The starting design was a 120-residue nanobody (VHH), modelled against a largely helical patch of a macro domain-containing protein.

Target sequence: MQFPTPPTGTIFVFGSNLAGRHGKGAALTAVRRHGAIPGQGEGLQGQSYGIPTKDERIATLSLDRIEWHVIRFVEFAIDNPQLRFFVTRIGCGLAGYDDDEIAPFFKDAPENCMLPAGWRS

Starting binder sequence: EVQVVESGGGLVQPGGSLRLSCAASGFASSVVIRGMGWYRQAPGNQHERVAIIFLDGRTFYPDSVKGRFTISRDNAKNTGYLQMNSLKSEDTAVYYCAAIIKLVGLKRYWGQGTQVTVSS

Backbone model:
Amino acid sequence: MQFPTPPTGTIFVFGSNLAGRHGKGAALTAVRRHGAIPGQGEGLQGQSYGIPTKDERIATLSLDRIEWHVIRFVEFAIDNPQLRFFVTRIGCGLAGYDDDEIAPFFKDAPENCMLPAGWRS
Amino acid sequence: EVQVVESGGGLVQPGGSLRLSCAASGFASSVVIRGMGWYRQAPGNQHERVAIIFLDGRTFYPDSVKGRFTISRDNAKNTGYLQMNSLKSEDTAVYYCAAIIKLVGLKRYWGQGTQVTVSS
């Protein structure tokens, strides 16, 4: 699985687990290329930001729990207009949700967030 | 200029109740508050999100307050409320309100905080 390369100076936003075990998918890319911190499940880490979609035992979080974490990301993005965020399809890979289930959580994301194709409309 | 002002804090015994208010002003009446939230910080601790309410009425709470705290808003008054029931000593903190408002850009505006102390 290969993820698009974000523009220079952009924060790579990936789906994580609460334990910070960044072993596959976008989380592994975040460790290898964007400075994600093993052991840190949520928030800004290096040039990346973790949005938990799985719990500390790598079980998929409910949509309500994921939305709570997405809200925290949106608040962070609002507070940091000088940063740009490249948002991957969190929750839609190994966590198994459809785009239509996750995309609505980003409806209030500010303009400094580069969302996956089709998620803003 | 946009102002956000909290009120309603005070001293209360364990098991008691308080209602906090958050009034936002300083913008045209056509401007809509996109979201309102309550946050708290106790000495030596990080900020904790306590409750969030969006324009569409959705609310979110962490497990630490779910079932005890209720956020609401009165859009006509640009005011939000936090009803806090069954208060515990660990609820002691400074409580802050924030409002998400789009004027030129989308921004989160903070109040100065109100102290809540739960003690015998």

Nothing was measured in a lab: the structures and the effect of each mutation were all a model's predictions. Residues are numbered sequentially along each chain, not by an antibody scheme.

The binder used its framework as well as its loops. Framework Tyr39 lay against target Glu75 and hydrogen-bonded to it, while Pro62 rested on target Trp68. Framework Arg49 hydrogen-bonded to the backbone of that tryptophan and leaned on both it and the like-charged target Arg72. In CDR2, Phe54 touched target Ile71, Phe60 covered target Glu67, Trp68 and Ile71, and Asp56 and Arg58 formed salt bridges with target Lys107 and Glu67, respectively. In CDR3, Ile100 and Leu106 met target Ile78, the leucine also reaching target Pro110, and Arg108 paired with target Glu75 and Asp79.

Each mutation was made on the best design so far, called the reference, and compared with it.

Trial 1 was R58W, in CDR2, and the binder ended up with far worse predicted binding. Binder Arg58 had formed a salt bridge with target Glu67 while sitting near the positive target Lys107. With tryptophan, the model could not place the binder reliably, so there were no new contacts to read. The lost charge pair, the added bulk or both may have been responsible.

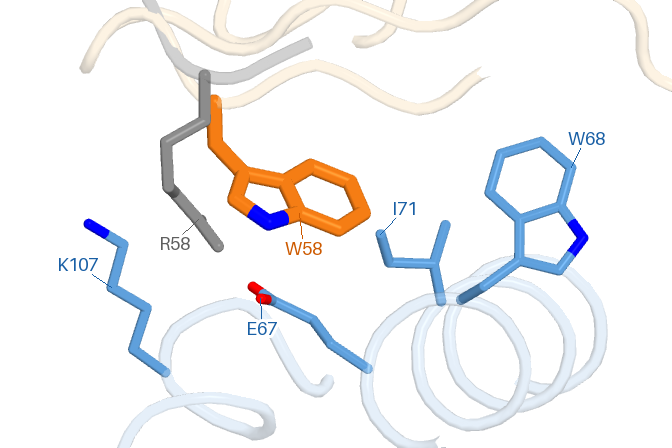
R58W laid onto the earlier design's pose, with the old side chain in gray, the new one in orange and target Glu67, Trp68, Ile71 and Lys107 in blue. The close-ups each come from a single predicted structure, whose polar contacts are dashed; the discussion ignores those that don't recur across predictions.

Trial 2 was L106F, in CDR3. Per the model, it probably lowered affinity by a wide margin. Binder Leu106 had nestled against target Ile78 and Pro110, whereas the variant had no dependable binding geometry. Phenylalanine is also hydrophobic, so the result suggested that its larger, flat ring was the wrong shape for this spot.

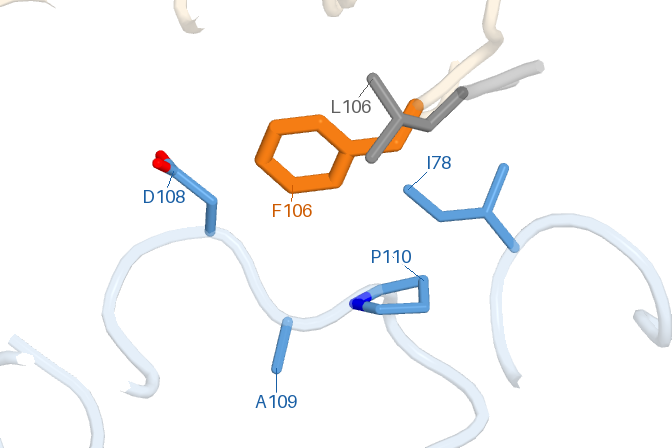
L106F with target Ile78, Asp108, Ala109 and Pro110.

Trial 3 introduced R58N, and in its presence modelled binding appeared greatly diminished. The salt bridge from binder Arg58 to target Glu67 was gone, and no trustworthy arrangement of the complex emerged. Asparagine is small, polar and neutral, so bulk alone could not account for both results at this position. The missing long, positive side chain was the likelier common cause.

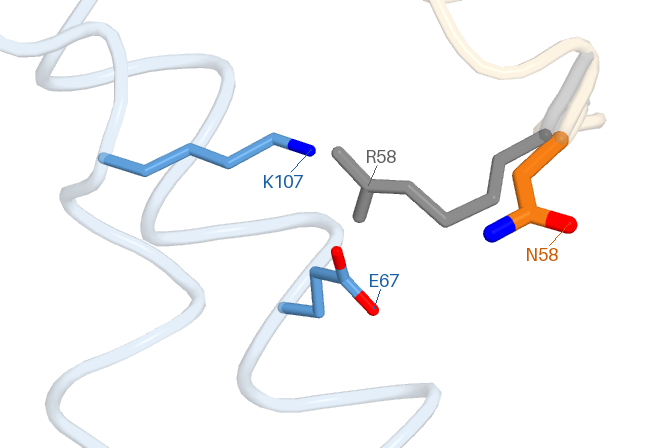
R58N laid onto the earlier design's pose, with target Glu67 and Lys107.

Trial 4 was L106D, whose predicted affinity trailed far behind that of the reference. The contacts of binder Leu106 with target Ile78 and Pro110 gave way to an uncertain placement. Aspartate would bring a charge to a nonpolar patch, near the acidic target Asp108. Together with L106F, this suggested that the site needed both the hydrophobicity and the shape of leucine.

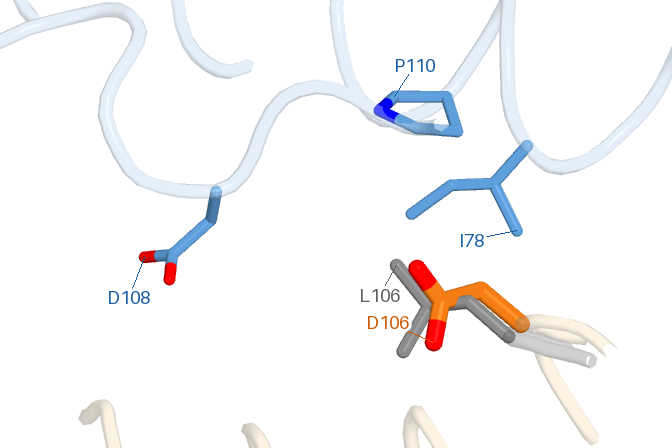
L106D with target Ile78, Asp108 and Pro110.

As for I100V, the CDR3 mutation of trial 5, the binder was predicted to bind better. Binder Ile100 had rested against target Ile78, and Val100 did the same with one carbon fewer. The smaller branched side chain may have fitted more comfortably, but the contacts did not explain the gain. The Val100 design became the reference.

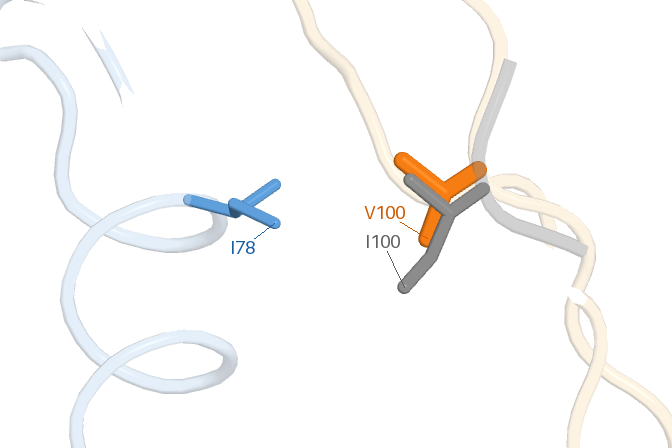
I100V with target Ile78.

Trial 6 was R58H, which, per the model, probably cut affinity sharply. Where binder Arg58 had paired with target Glu67, histidine left the complex without a reliable structure. Histidine is shorter than arginine and mostly uncharged at neutral pH. Three dissimilar replacements had now fared alike, supporting the inference that the salt bridge outweighed any repulsion from target Lys107.

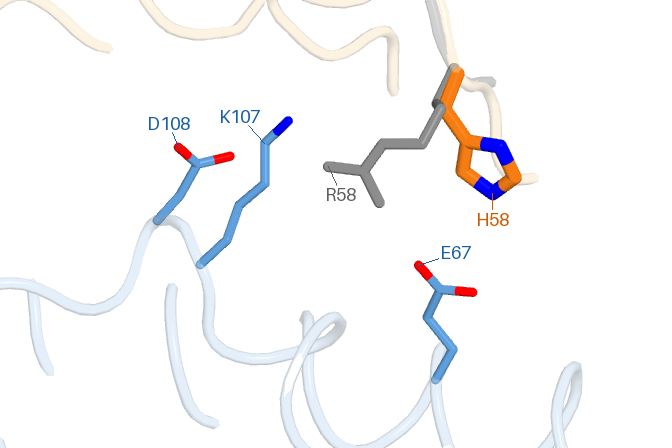
R58H laid onto the earlier design's pose, with target Glu67, Lys107 and Asp108.

Trial 7 put G105R into CDR3, and with it present, computed binding appeared enhanced. Binder Gly105 had made no consistent contact with the target, while Arg105 lay against target Pro81, in the loop just past the helix. No salt bridge was seen for it, so any direct benefit may have come from the long side chain covering the proline ring. The mutation joined I100V in the reference.

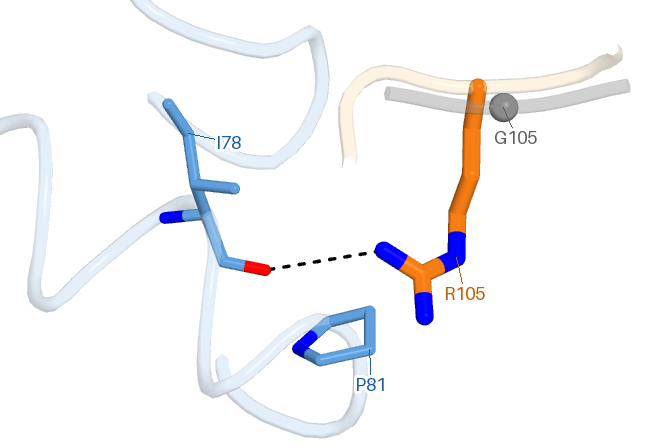
G105R with target Ile78 and Pro81.

Trial 8 was F60L, in CDR2, and the predicted affinity roughly equalled that of the reference. Binder Phe60 had spanned target Glu67, Trp68 and Ile71, and Leu60 kept only the first two. Elsewhere, binder Arg34 gained a salt bridge to target Asp108, while target Lys107 lost both its salt bridge to binder Asp56 and its closeness to binder Arg58. These shifts may have offset one another. Phe60 was retained.

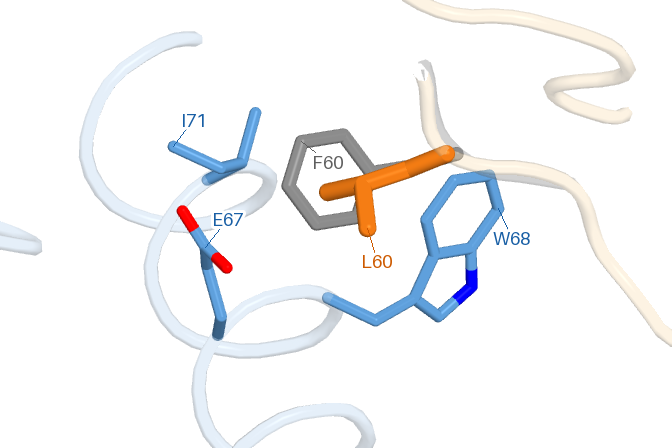
F60L with target Glu67, Trp68 and Ile71.

Trial 9 was G35F, in CDR1, and the binder ended up binding better in the model. Binder Gly35 had no lasting contact with the target, whereas the Phe35 ring sat against target Glu75, Ile78 and Asp108. Binder Arg34 also gained a salt bridge to target Asp108, binder Ile52 picked up target Ile71, and the contact of binder Val100 with target Ile78 registered anew. The bridge from binder Asp56 to target Lys107 was lost.

The ring plausibly filled unused space beside the helix, although the surrounding adjustments may have contributed. The reference now carried G35F, I100V and G105R.

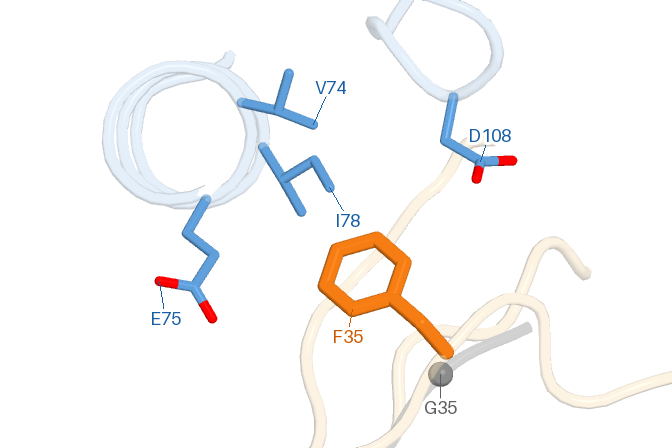
G35F with target Val74, Glu75, Ile78 and Asp108.

Trial 10 was K107R, in the binder's CDR3. Per the model, it probably left affinity about where it was. Binder Lys107 had only grazed target Ile78, and Arg107 did no more. Swapping one long, positive side chain for another at such a marginal contact seemed to offer the target nothing new, and the lysine stayed.

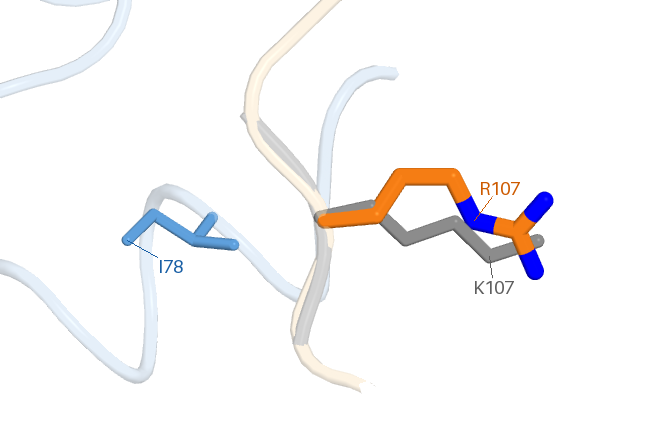
Binder mutation K107R with target Ile78.

In the presence of R34N, made in CDR1 in trial 11, predicted binding appeared essentially unaffected. The salt bridge from binder Arg34 to target Asp108 became a hydrogen bond from Asn34 to the same residue. Either a neutral polar partner sufficed there or the contact contributed little, in contrast to the same substitution at binder position 58. The reference kept Arg34.

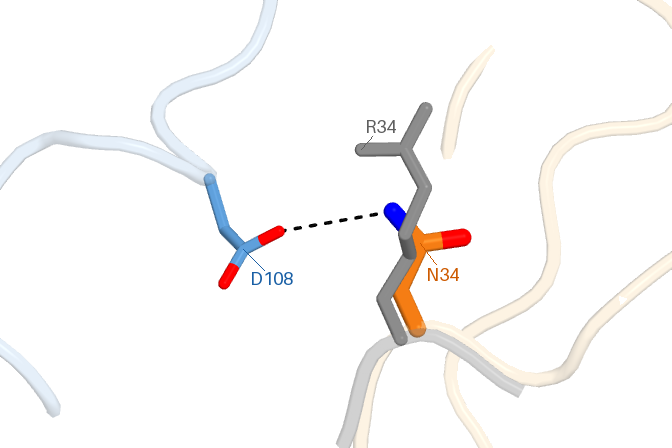
R34N with target Asp108.

Trial 12 was K102Y, in CDR3, and its computed affinity about matched that of the reference. In the reference as it then stood, binder Lys102 formed a salt bridge with target Glu111, which Tyr102 merely brushed. This pairing with a target loop seemed dispensable, perhaps because water competes well for charges at the edge of an interface. The mutation was not carried forward.

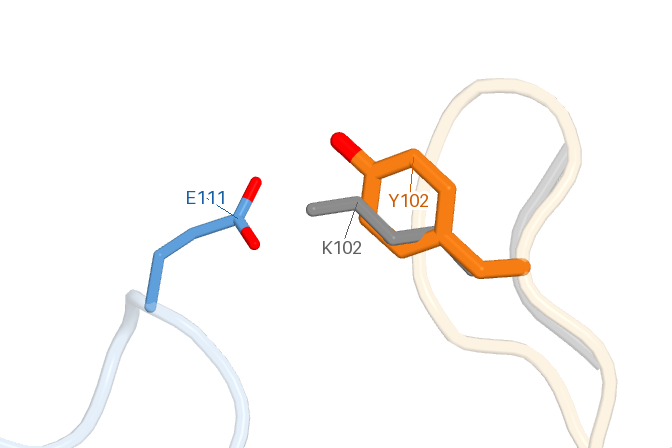
K102Y with target Glu111.

As for R105V, in trial 13, the binder was expected to bind about as well as before. Binder Arg105 had lain on target Pro81, and Val105 found no regular partner. This weakened the idea that touching the proline explained the gain in trial 7. Replacing a flexible glycine with either residue may instead have steadied CDR3, or the later addition of Phe35 may have made the contact redundant. Arg105 remained in place.

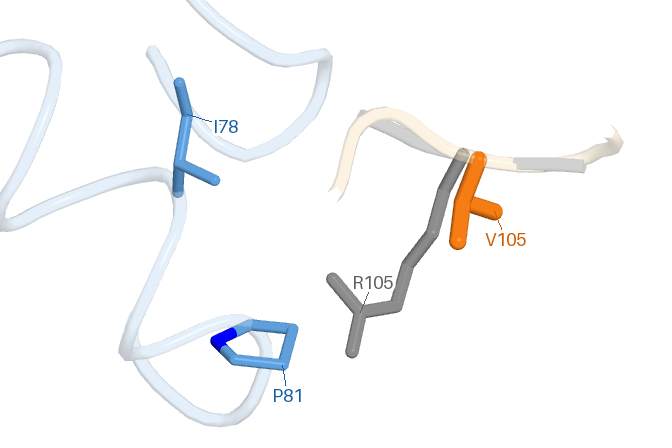
R105V with target Ile78 and Pro81.

Trial 14 was K102D, which according to the model probably made little difference to affinity. The bridge from binder Lys102 to target Glu111 disappeared, and Asp102 made no persistent contact. With both an aromatic residue and a reversed charge tolerated, this position appeared to carry little of the interface. The reference was unchanged.

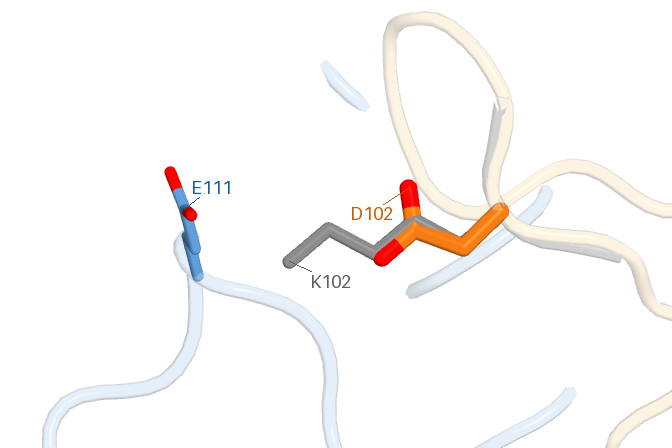
K102D with target Glu111.

Trial 15 brought I52V into CDR2, and modelled binding appeared much the same in its presence. Binder Ile52 had touched target Trp68 and Ile71, and Val52 still reached both, so the extra carbon seemed unnecessary. The same trimming had helped at binder position 100, which suggested that its value depended on the local fit. Ile52 was kept.

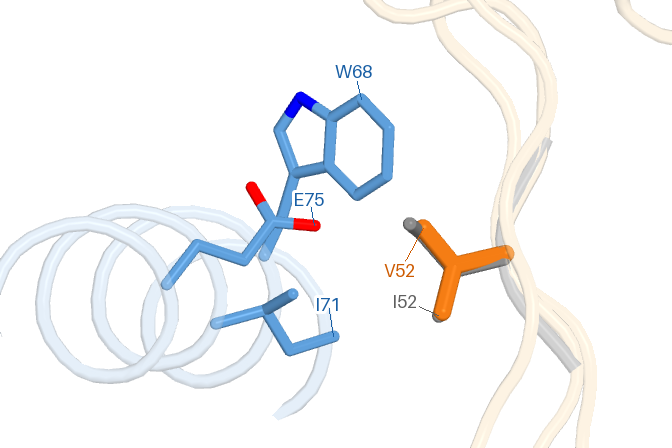
I52V with target Trp68, Ile71 and Glu75.

Trial 16 was R108G, in CDR3, and the predicted affinity fell far short of the reference's. Binder Arg108 had lain along target Glu75 and formed salt bridges with both it and target Asp79. With glycine, the model found no convincing way to seat the binder. Losing a side chain that engaged two acids on successive helical turns was the likely cause, though added backbone flexibility may also have mattered. The mutation was dropped.

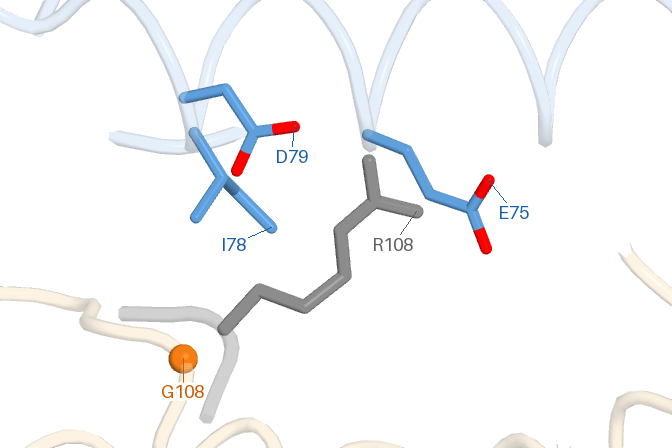
R108G with target Glu75, Ile78 and Asp79.

The best design overall was the one from trial 9, carrying G35F, I100V and G105R. It was predicted to bind far better than the starting design, and its interface was modelled with confidence.

Final binder sequence: EVQVVESGGGLVQPGGSLRLSCAASGFASSVVIRFMGWYRQAPGNQHERVAIIFLDGRTFYPDSVKGRFTISRDNAKNTGYLQMNSLKSEDTAVYYCAAVIKLVRLKRYWGQGTQVTVSS

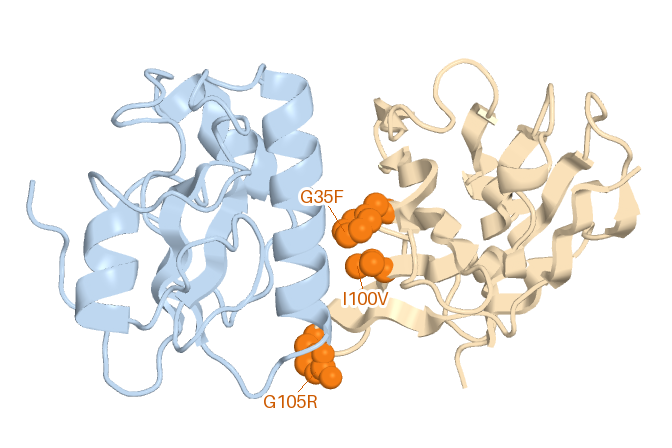
The whole final complex, with the target in pale blue, the binder in pale orange and the side chains that differ from the start as orange spheres.

Taken together, the predictions favored a binder that covered the target's nonpolar stripe of Trp68, Ile71 and Ile78 and met the neighbouring helical acids with arginines. On the binder, that meant Arg58 for target Glu67, Arg108 for target Glu75 and Asp79, and Leu106 for target Ile78 and Pro110. Around target Ile78 they also favored an aromatic ring at binder position 35 and a compact valine at 100. At binder position 105, arginine was preferred to glycine, and valine served about as well. Binder Tyr39, Arg49, Phe54 and Pro62 made the same contacts at the start and the end, but were never varied.

The predictions were more permissive at binder positions 34, 52, 60, 102 and 107. A polar partner for target Asp108 sufficed at 34, somewhat smaller hydrophobic residues served at 52 and 60, either basic residue suited 107, and 102 needed no positive charge. The changes to avoid, by these predictions, were removing the binder's arginine at 58 or 108 and replacing its Leu106 with an aromatic or acidic side chain.